User: One strand of this target carries an isoleucine with an arginine right beside it and another two residues back. What does a surface like that ask of a binder? Here are the sequences I'm starting from.

Target, a DUF721 domain-containing protein from an Acidimicrobiia bacterium: MKPLAQILESVVEHLVDQRQSSTSSLTVLANWETLAPPVWSEHGRPIRLEDGELVVALPDGATASLLRFRVGELMDAINGALETAAVTTVRVITERTR

Starting binder, a nanobody: EVQLVESGGGLVQPGGSLRLSCAASGVTLSAKLAGWFRQAPGKGREFVATHERDGDTTRTNYADSVKGRFTISRDNAGNSVYLQMNSLRAEDTAVYYCLFEYRSPRYPNDIYYYWGQGTQVTVSS

A model of the two together, with the target as the first chain:
């Protein structure tokens, strides 16, 4: 849709402008609801992205066990939307941080 | 639970000033990094400013679009972060979101970021 594409374009533009800044990972996290697939954005909360490792908190162990095997879909969606390998690994935790 | 409460938004004329505040509760007293992002209509969230505290050393970063006009600061206890916005322009109109770094006492190497609900800033004559 035009609104989603416009939002994604602005995020990509901003990340290019930030390429010399340590805040690029924070910008990816700030735009989670636009970048993540619906099942991840609905159930998960992004916690941190450092050195390509994205940590996502999920509401319970059952949800975490199910989605842990689908992290490839999450990475493909984020990296595809950004057209770069921003995420190289994903770690799933429960909402209580272990 | 970490809770962030933003305030200070509102309607202001071009050239005016606003001061945003964000108060953190919970275990954020040891927060190394705090900051601000903003989201204009039809755009993604963009970086505005960060304030990083490492012992006695502070480091601030600003988006190029706000350098010289905005100043980020924190109170002495580190529980609140502020954004002083001067010489406001129409393009500064956005919802402003604060963020805080949290380090779990149980796992201090696990660094987490929490975001506020946002406060509206509108710059219009």

Reply: That isoleucine is the target's I47, and the arginines are R48 and R45. Nearby, the target's I93 and R96 add more grease and charge, while a helix offers L26, L29 and A30. In the starting pose, the binder's framework lies along the helices and its long third loop, CDR3, reaches the strands. Numbers simply count along each chain shown, not an antibody scheme. Everything here, poses and outcomes alike, comes from a structure prediction model; no assay has measured any binding.

User: Take the step Y107->R/Y113->W. What do those tyrosines do beforehand?

Reply: Both sit in CDR3. Y107 just grazes the target's T97, while Y113 lies against its L26 and L29. With both edits, the modelled interaction gets much weaker, so the starting design remains the current lead. The model finds no placement it trusts, leaving no new contacts to read. The larger tryptophan may crowd the helix, but the step can't separate the two edits.

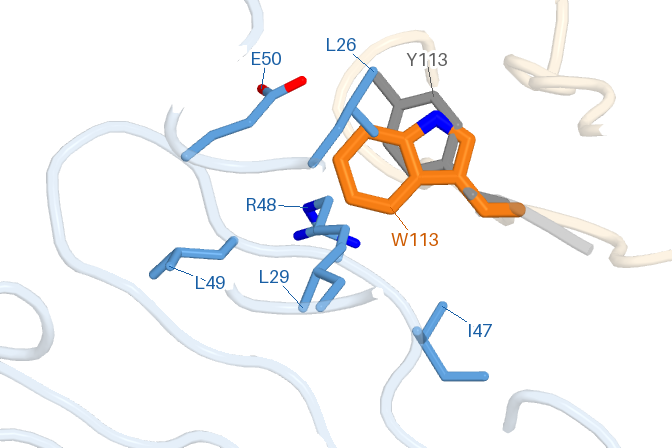
Close-up of Y113->W, the variant laid onto the earlier pose, with the old side chain in gray, the new one in orange and the target's residues, including L26, L29 and R48, in blue. Only one of the repeated predictions is pictured each time, with dashes for its possible hydrogen bonds; a bond that most other predictions lack is treated as absent in the text.

User: Next, four CDR3 edits on that same lead: R106->K/Y107->L/P108->D/Y112->E.

Reply: Before the step, R106 and P108 have no steady partner, Y107 grazes T97, and Y112 rests on the target's I47. The modelled interaction gets stronger, and this design becomes the current lead. L107 now nestles against the target's I47, I93 and E95. D108 forms a salt bridge with R96, E112 forms one with R45 while still touching I47, and K106 pairs backbone to backbone with R96. Grease on grease and acid on arginine probably both help, though the shares can't be divided among four edits.

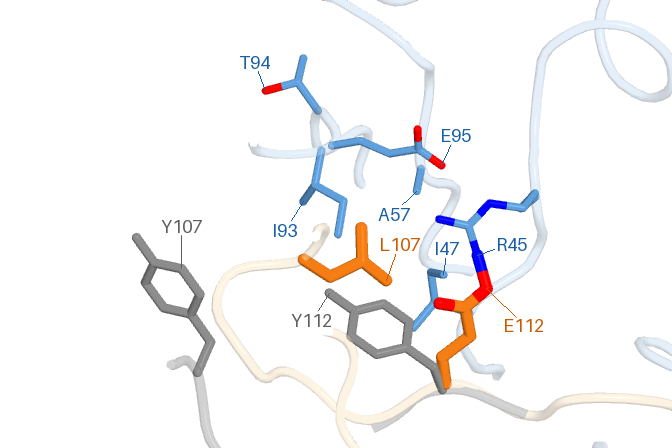
Close-up of Y107->L and Y112->E, the old binder laid onto the new pose, with the target's R45, I47, I93 and E95.

User: What if D108, with its salt bridge to the target's R96, becomes neutral: D108->N?

Reply: The modelled interaction stays about the same, so the current lead is kept. N108 has no steady contact, and E112 also loses its touch on I47. Asparagine has no charge to offer R96, yet the prediction hardly registers the loss; the contacts don't explain why.

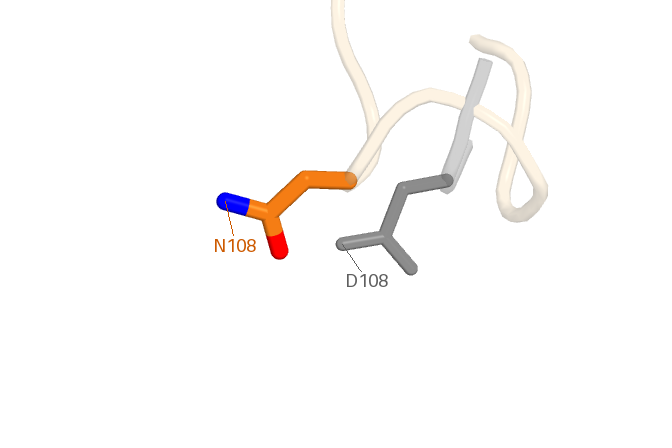
Close-up of D108->N, the old binder laid onto the new pose, with no target residue close enough to be drawn.

User: And D110->W/Y114->M?

Reply: In the current lead, D110 makes a salt bridge with the target's R48, and Y114 touches nothing steadily. Swapping both makes the modelled interaction stronger, and the lead passes to this design. W110 spreads over V55, R91 and I93, while M114 stays out of contact. R48 isn't abandoned: the binder's E101 takes up a salt bridge with it, I111 packs there, and Y113 hydrogen-bonds to it. The likely gain is a broad aromatic surface on greasy strands, although Y114->M came along too.

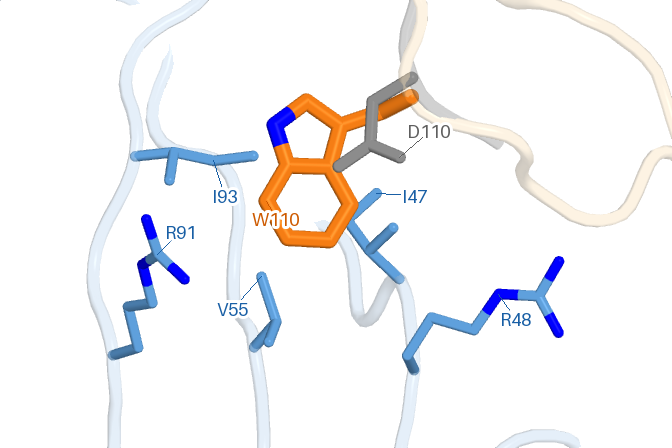
Close-up of D110->W, with the target's I47, R48, V55, R91 and I93.

User: The next step keeps both positions greasy: L107->F/I111->L.

Reply: L107 sits among the target's I47, A57, I93 and E95. I111 leans on R48 and also bonds to it through its backbone. Here the modelled interaction gets weaker, and the current lead holds. F107 keeps all of L107's neighbours and adds R45, and W110 reaches R48, but L111 loses the backbone bond. That loss, or a tighter squeeze around the bigger ring, may be the cost; the paired edits leave it open.

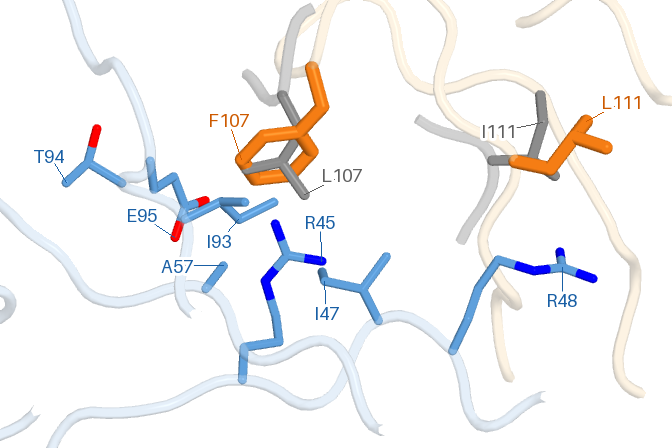
Close-up of L107->F and I111->L, with the target's R45, I47, R48, I93 and E95.

User: How about S104->D/L107->S, where S104 only grazes the target's R45 and L107 has that greasy pocket?

Reply: The modelled interaction gets much weaker, so nothing is carried forward. Neither new residue holds a steady contact. E101 drops its salt bridge with R48, and the backbone bonds from K106 to R96 and from I111 to R48 vanish too. Serine is small and polar, a poor stand-in for leucine among isoleucines, which probably matters, but S104->D may share the blame.

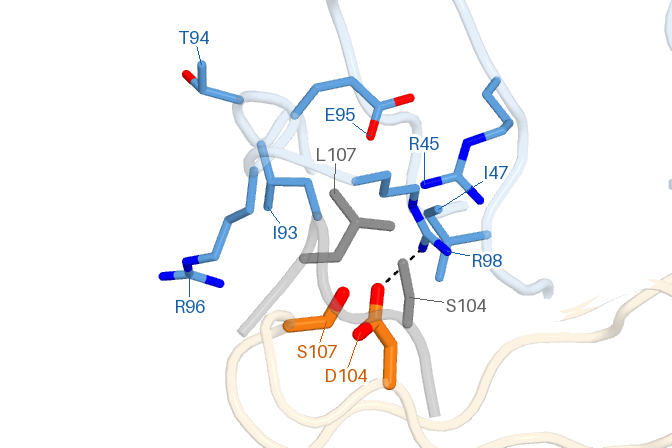
Close-up of L107->S and S104->D, with the target's R45, I47, I93, E95 and R96.

User: Then S104 by itself, changed to a long, positive side chain: S104->R.

Reply: On its own, this edit leaves the modelled interaction much weaker; the current lead stays. R104 ends up close to the target's R45, and like charges repel, which is the likeliest trouble. The disturbance spreads: E101 loses R48, K106 loses its backbone bond with R96, and L107 comes off I47, even as W110 gains contact with R48.

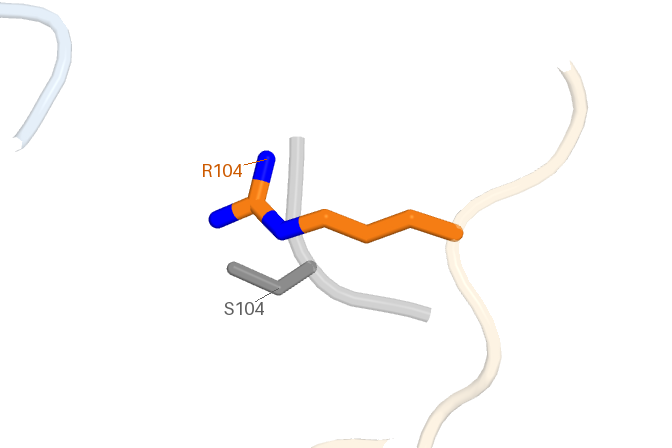
Close-up of S104->R, the old binder laid onto the new pose, with no target residue close enough to be drawn.

User: Now L107->R/E112->L. The first residue lies in the greasy pocket, and the second bridges to the target's R45 and touches I47.

Reply: Much weaker again is the verdict on the modelled interaction, and the current lead is unchanged. No trustworthy placement emerges, so new contacts can't be described. The step puts a positive charge near arginines and removes a negative one, a plausible double mismatch that can't be pinned on either edit.

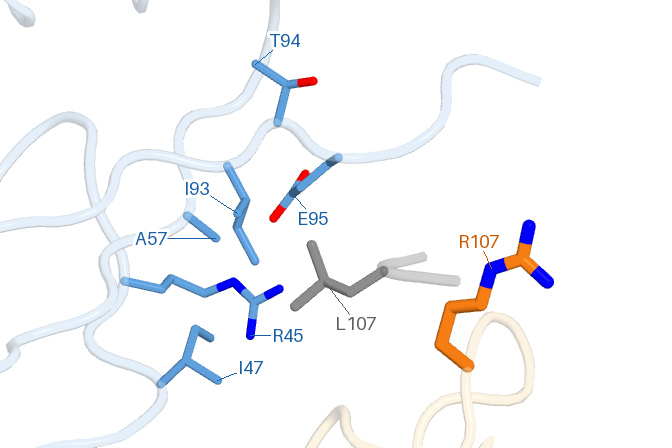
Close-up of L107->R, the variant laid onto the earlier pose, with the target's R45, I47, A57, I93 and E95.

User: Back to D108, which packs against and bridges to the target's R96. What does D108->G do?

Reply: It leaves the modelled interaction about the same, and the current lead stands. G108 merely brushes R96, and I111 no longer packs on R48. With no side chain, glycine can't form the bridge, so the model seems to place little weight on it.

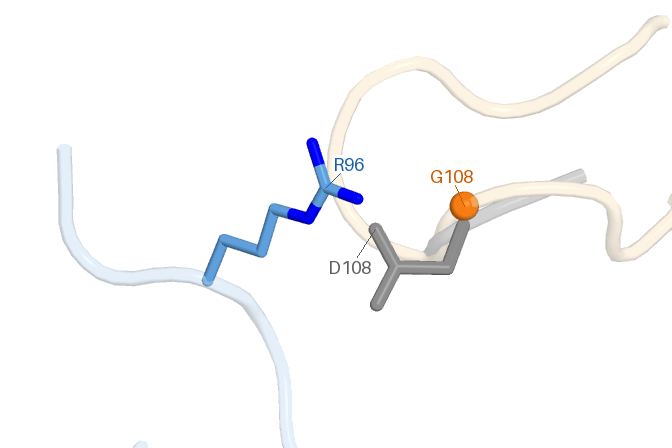
Close-up of D108->G, with the target's R96.

User: Next is S104->G/L107->D, so a smaller residue beside R45 and an acid in the leucine's place.

Reply: The modelled interaction gets much weaker, and the step is dropped. G104 touches nothing steadily, and D107 only skims R96, giving up I47, A57, I93 and E95. W110 gains I47, but the salt bridges from E101 to R48 and D108 to R96 are lost, as is K106's backbone bond. A charged side chain suits that greasy pocket badly, a likely factor that S104->G still clouds.

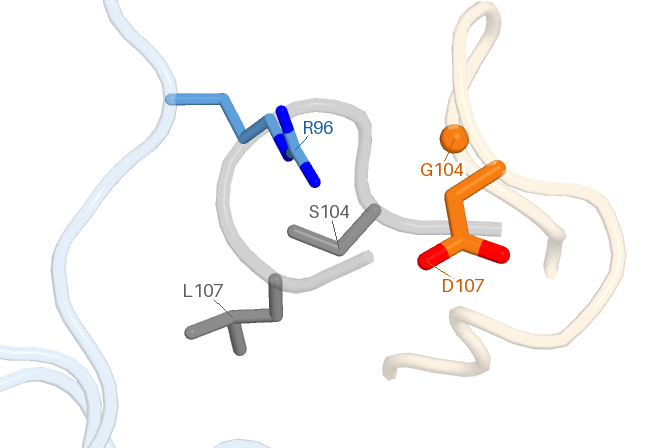
Close-up of L107->D and S104->G, the old binder laid onto the new pose, with the target's R96.

User: A four-way step: L33->Y/S104->G/I111->Y/Y113->I.

Reply: L33, in CDR1, rests on the target's L26, and S104 grazes R45. I111 packs on and backbone-bonds to R48, while Y113 covers L26, L29 and R48 and hydrogen-bonds to R48. Together, the edits make the modelled interaction much weaker, and the current lead survives. Y33 shifts to S22, G104 has no steady contact, Y111 keeps only the backbone bond, and I113 keeps only L26. Isoleucine lacks tyrosine's ring and hydroxyl, which may explain part of the loss, but four edits hide the shares.

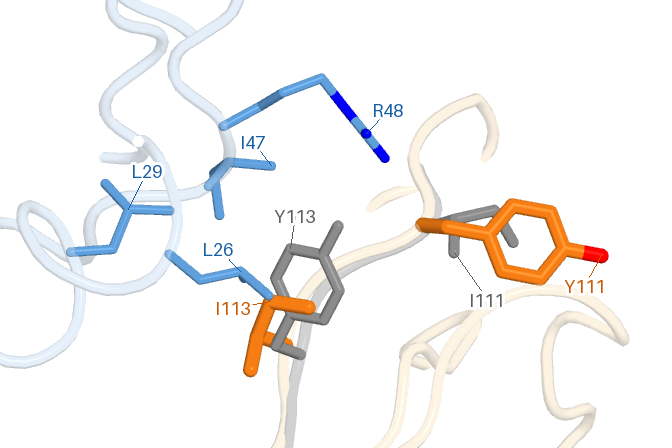
Close-up of Y113->I and I111->Y, with the target's L26, L29, I47 and R48.

User: I111 once more, alone: I111->D. It would give up a side chain that packs on the target's R48.

Reply: The modelled interaction gets stronger, and the current lead now carries D111. Its contacts look thin: D111 only grazes I47 and R48, and Y113 loses its hydrogen bond to R48. W110 does gain I47, while K106 comes near R45, like charge to like. An acid near arginines may be favorable even without a steady bridge, but the contacts alone don't account for the gain.

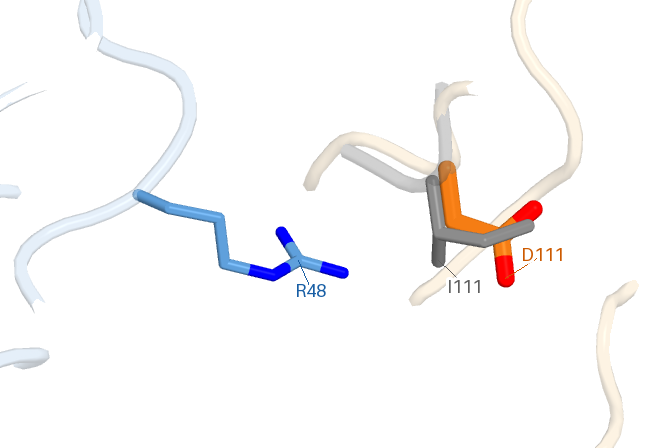
Close-up of I111->D, with the target's R48.

User: From there, D108->Q/Y113->Q?

Reply: D108 bridges to the target's R96, and Y113 packs on L26, L29 and R48. Putting glutamine at both makes the modelled interaction much weaker, so the current lead is kept. The model reaches no confident pose. Glutamine has no aromatic ring to lay on the leucines, a reasonable suspect, though the edits came as a pair.

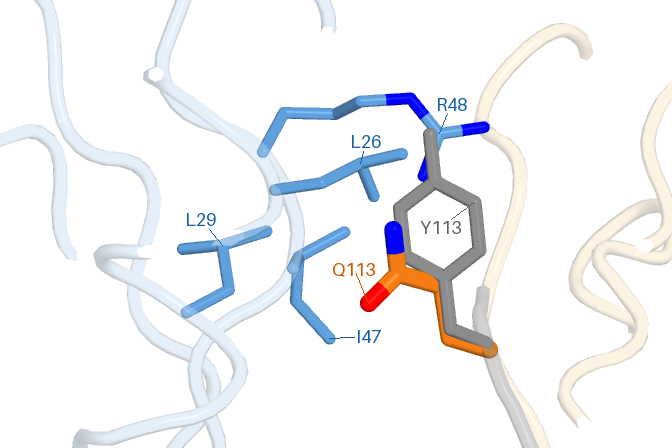
Close-up of Y113->Q, the variant laid onto the earlier pose, with the target's L26, L29, I47 and R48.

User: What about L107->R/W110->S? That leucine has its four neighbours, and the tryptophan covers the target's I47, V55 and I93.

Reply: The modelled interaction gets much weaker, and the current lead stays put. R107 does find a salt bridge with E95 and touches I93, but it also sits near R45. S110 only grazes R48, and K106 loses its contacts with E95 and R96. One new bridge probably can't repay the greasy surface lost across both positions.

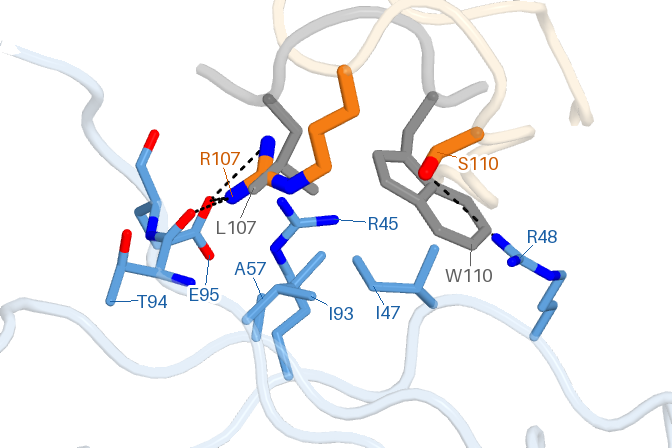
Close-up of L107->R and W110->S, with the target's R45, I47, V55's neighbour strand residues A57 and I93, and E95.

User: And K106->V/L107->R/W110->G/E112->Y?

Reply: K106 packs on the target's E95 and pairs by backbone with R96, L107 and W110 cover the greasy strands, and E112 bridges to R45. Replacing all four leaves the modelled interaction much weaker; the current lead remains. V106 has no steady contact, R107 touches only E95, G110 brushes R48, and Y112 packs on R45 and I47. The bridges from E101 to R48 and D108 to R96 go as well. Lost grease and lost acid probably both count, in unknown proportion.

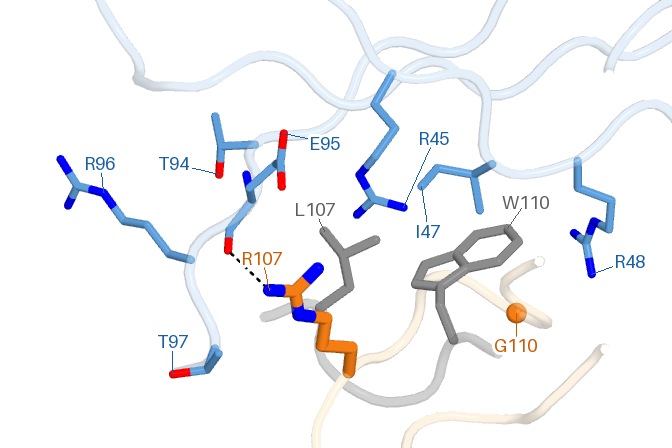
Close-up of L107->R and W110->G, with the target's R45, I47, R48, E95 and R96.

User: S104 again, still grazing the target's R45 and R96: S104->L.

Reply: The modelled interaction gets weaker, though less drastically than with arginine there, and the current lead is retained. L104 finds no steady contact, K106 comes off E95, and L107 loses I93. The bulkier side chain may disturb its neighbours without gaining a greasy partner.

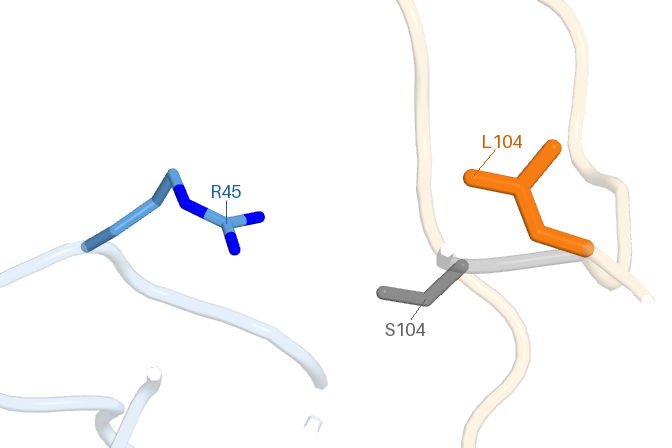
Close-up of S104->L, with the target's R45.

User: So which design finishes as the best?

Reply: The one that took I111->D. Its modelled interaction is much stronger than the starting design's, and its predicted interface is confident.

Final binder: EVQLVESGGGLVQPGGSLRLSCAASGVTLSAKLAGWFRQAPGKGREFVATHERDGDTTRTNYADSVKGRFTISRDNAGNSVYLQMNSLRAEDTAVYYCLFEYRSPKLDNWDEYMWGQGTQVTVSS

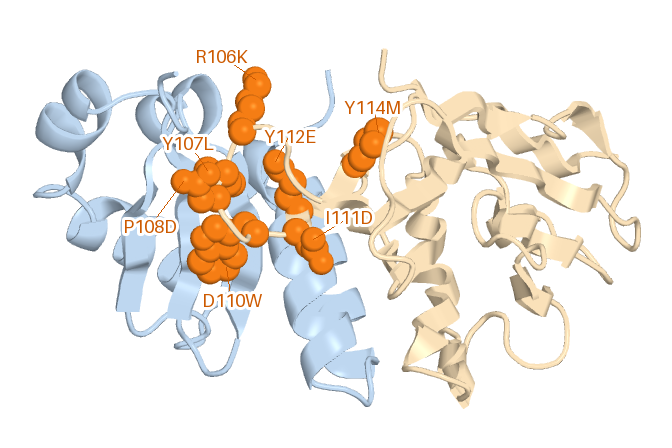
The whole final complex, with the target in pale blue, the binder in pale orange and the side chains that differ from the start as orange spheres.

User: What does this target want from a binder, then?

Reply: The predictions favor grease at the strands, ringed by acids. Position 107 wants a medium greasy side chain: leucine meets the target's I47, A57 and I93, and serine, aspartate and arginine all came with large losses, though never alone. Position 110 favors a broad aromatic; tryptophan arrived with a gain, and serine or glycine with large losses, always in company.

Around them, acids suit the target's arginines. E112 faces R45 and E101 faces R48, while D111 is the one acid whose benefit was isolated. D108 looks optional, since asparagine or glycine alone changed little. Position 104 favors small serine: leucine alone cost something, and arginine alone cost much more, a warning against adding positive charge near R45.

On the helix side, Y113 appears to need its tyrosine against L26 and L29; tryptophan, isoleucine and glutamine all accompanied large losses, but again with other edits. The binder's L33, F37 and W115 add greasy contacts to L26 and A30, and F47 meets H14 and T23. Those framework residues were never varied, so keeping them is the cautious reading, not a tested rule.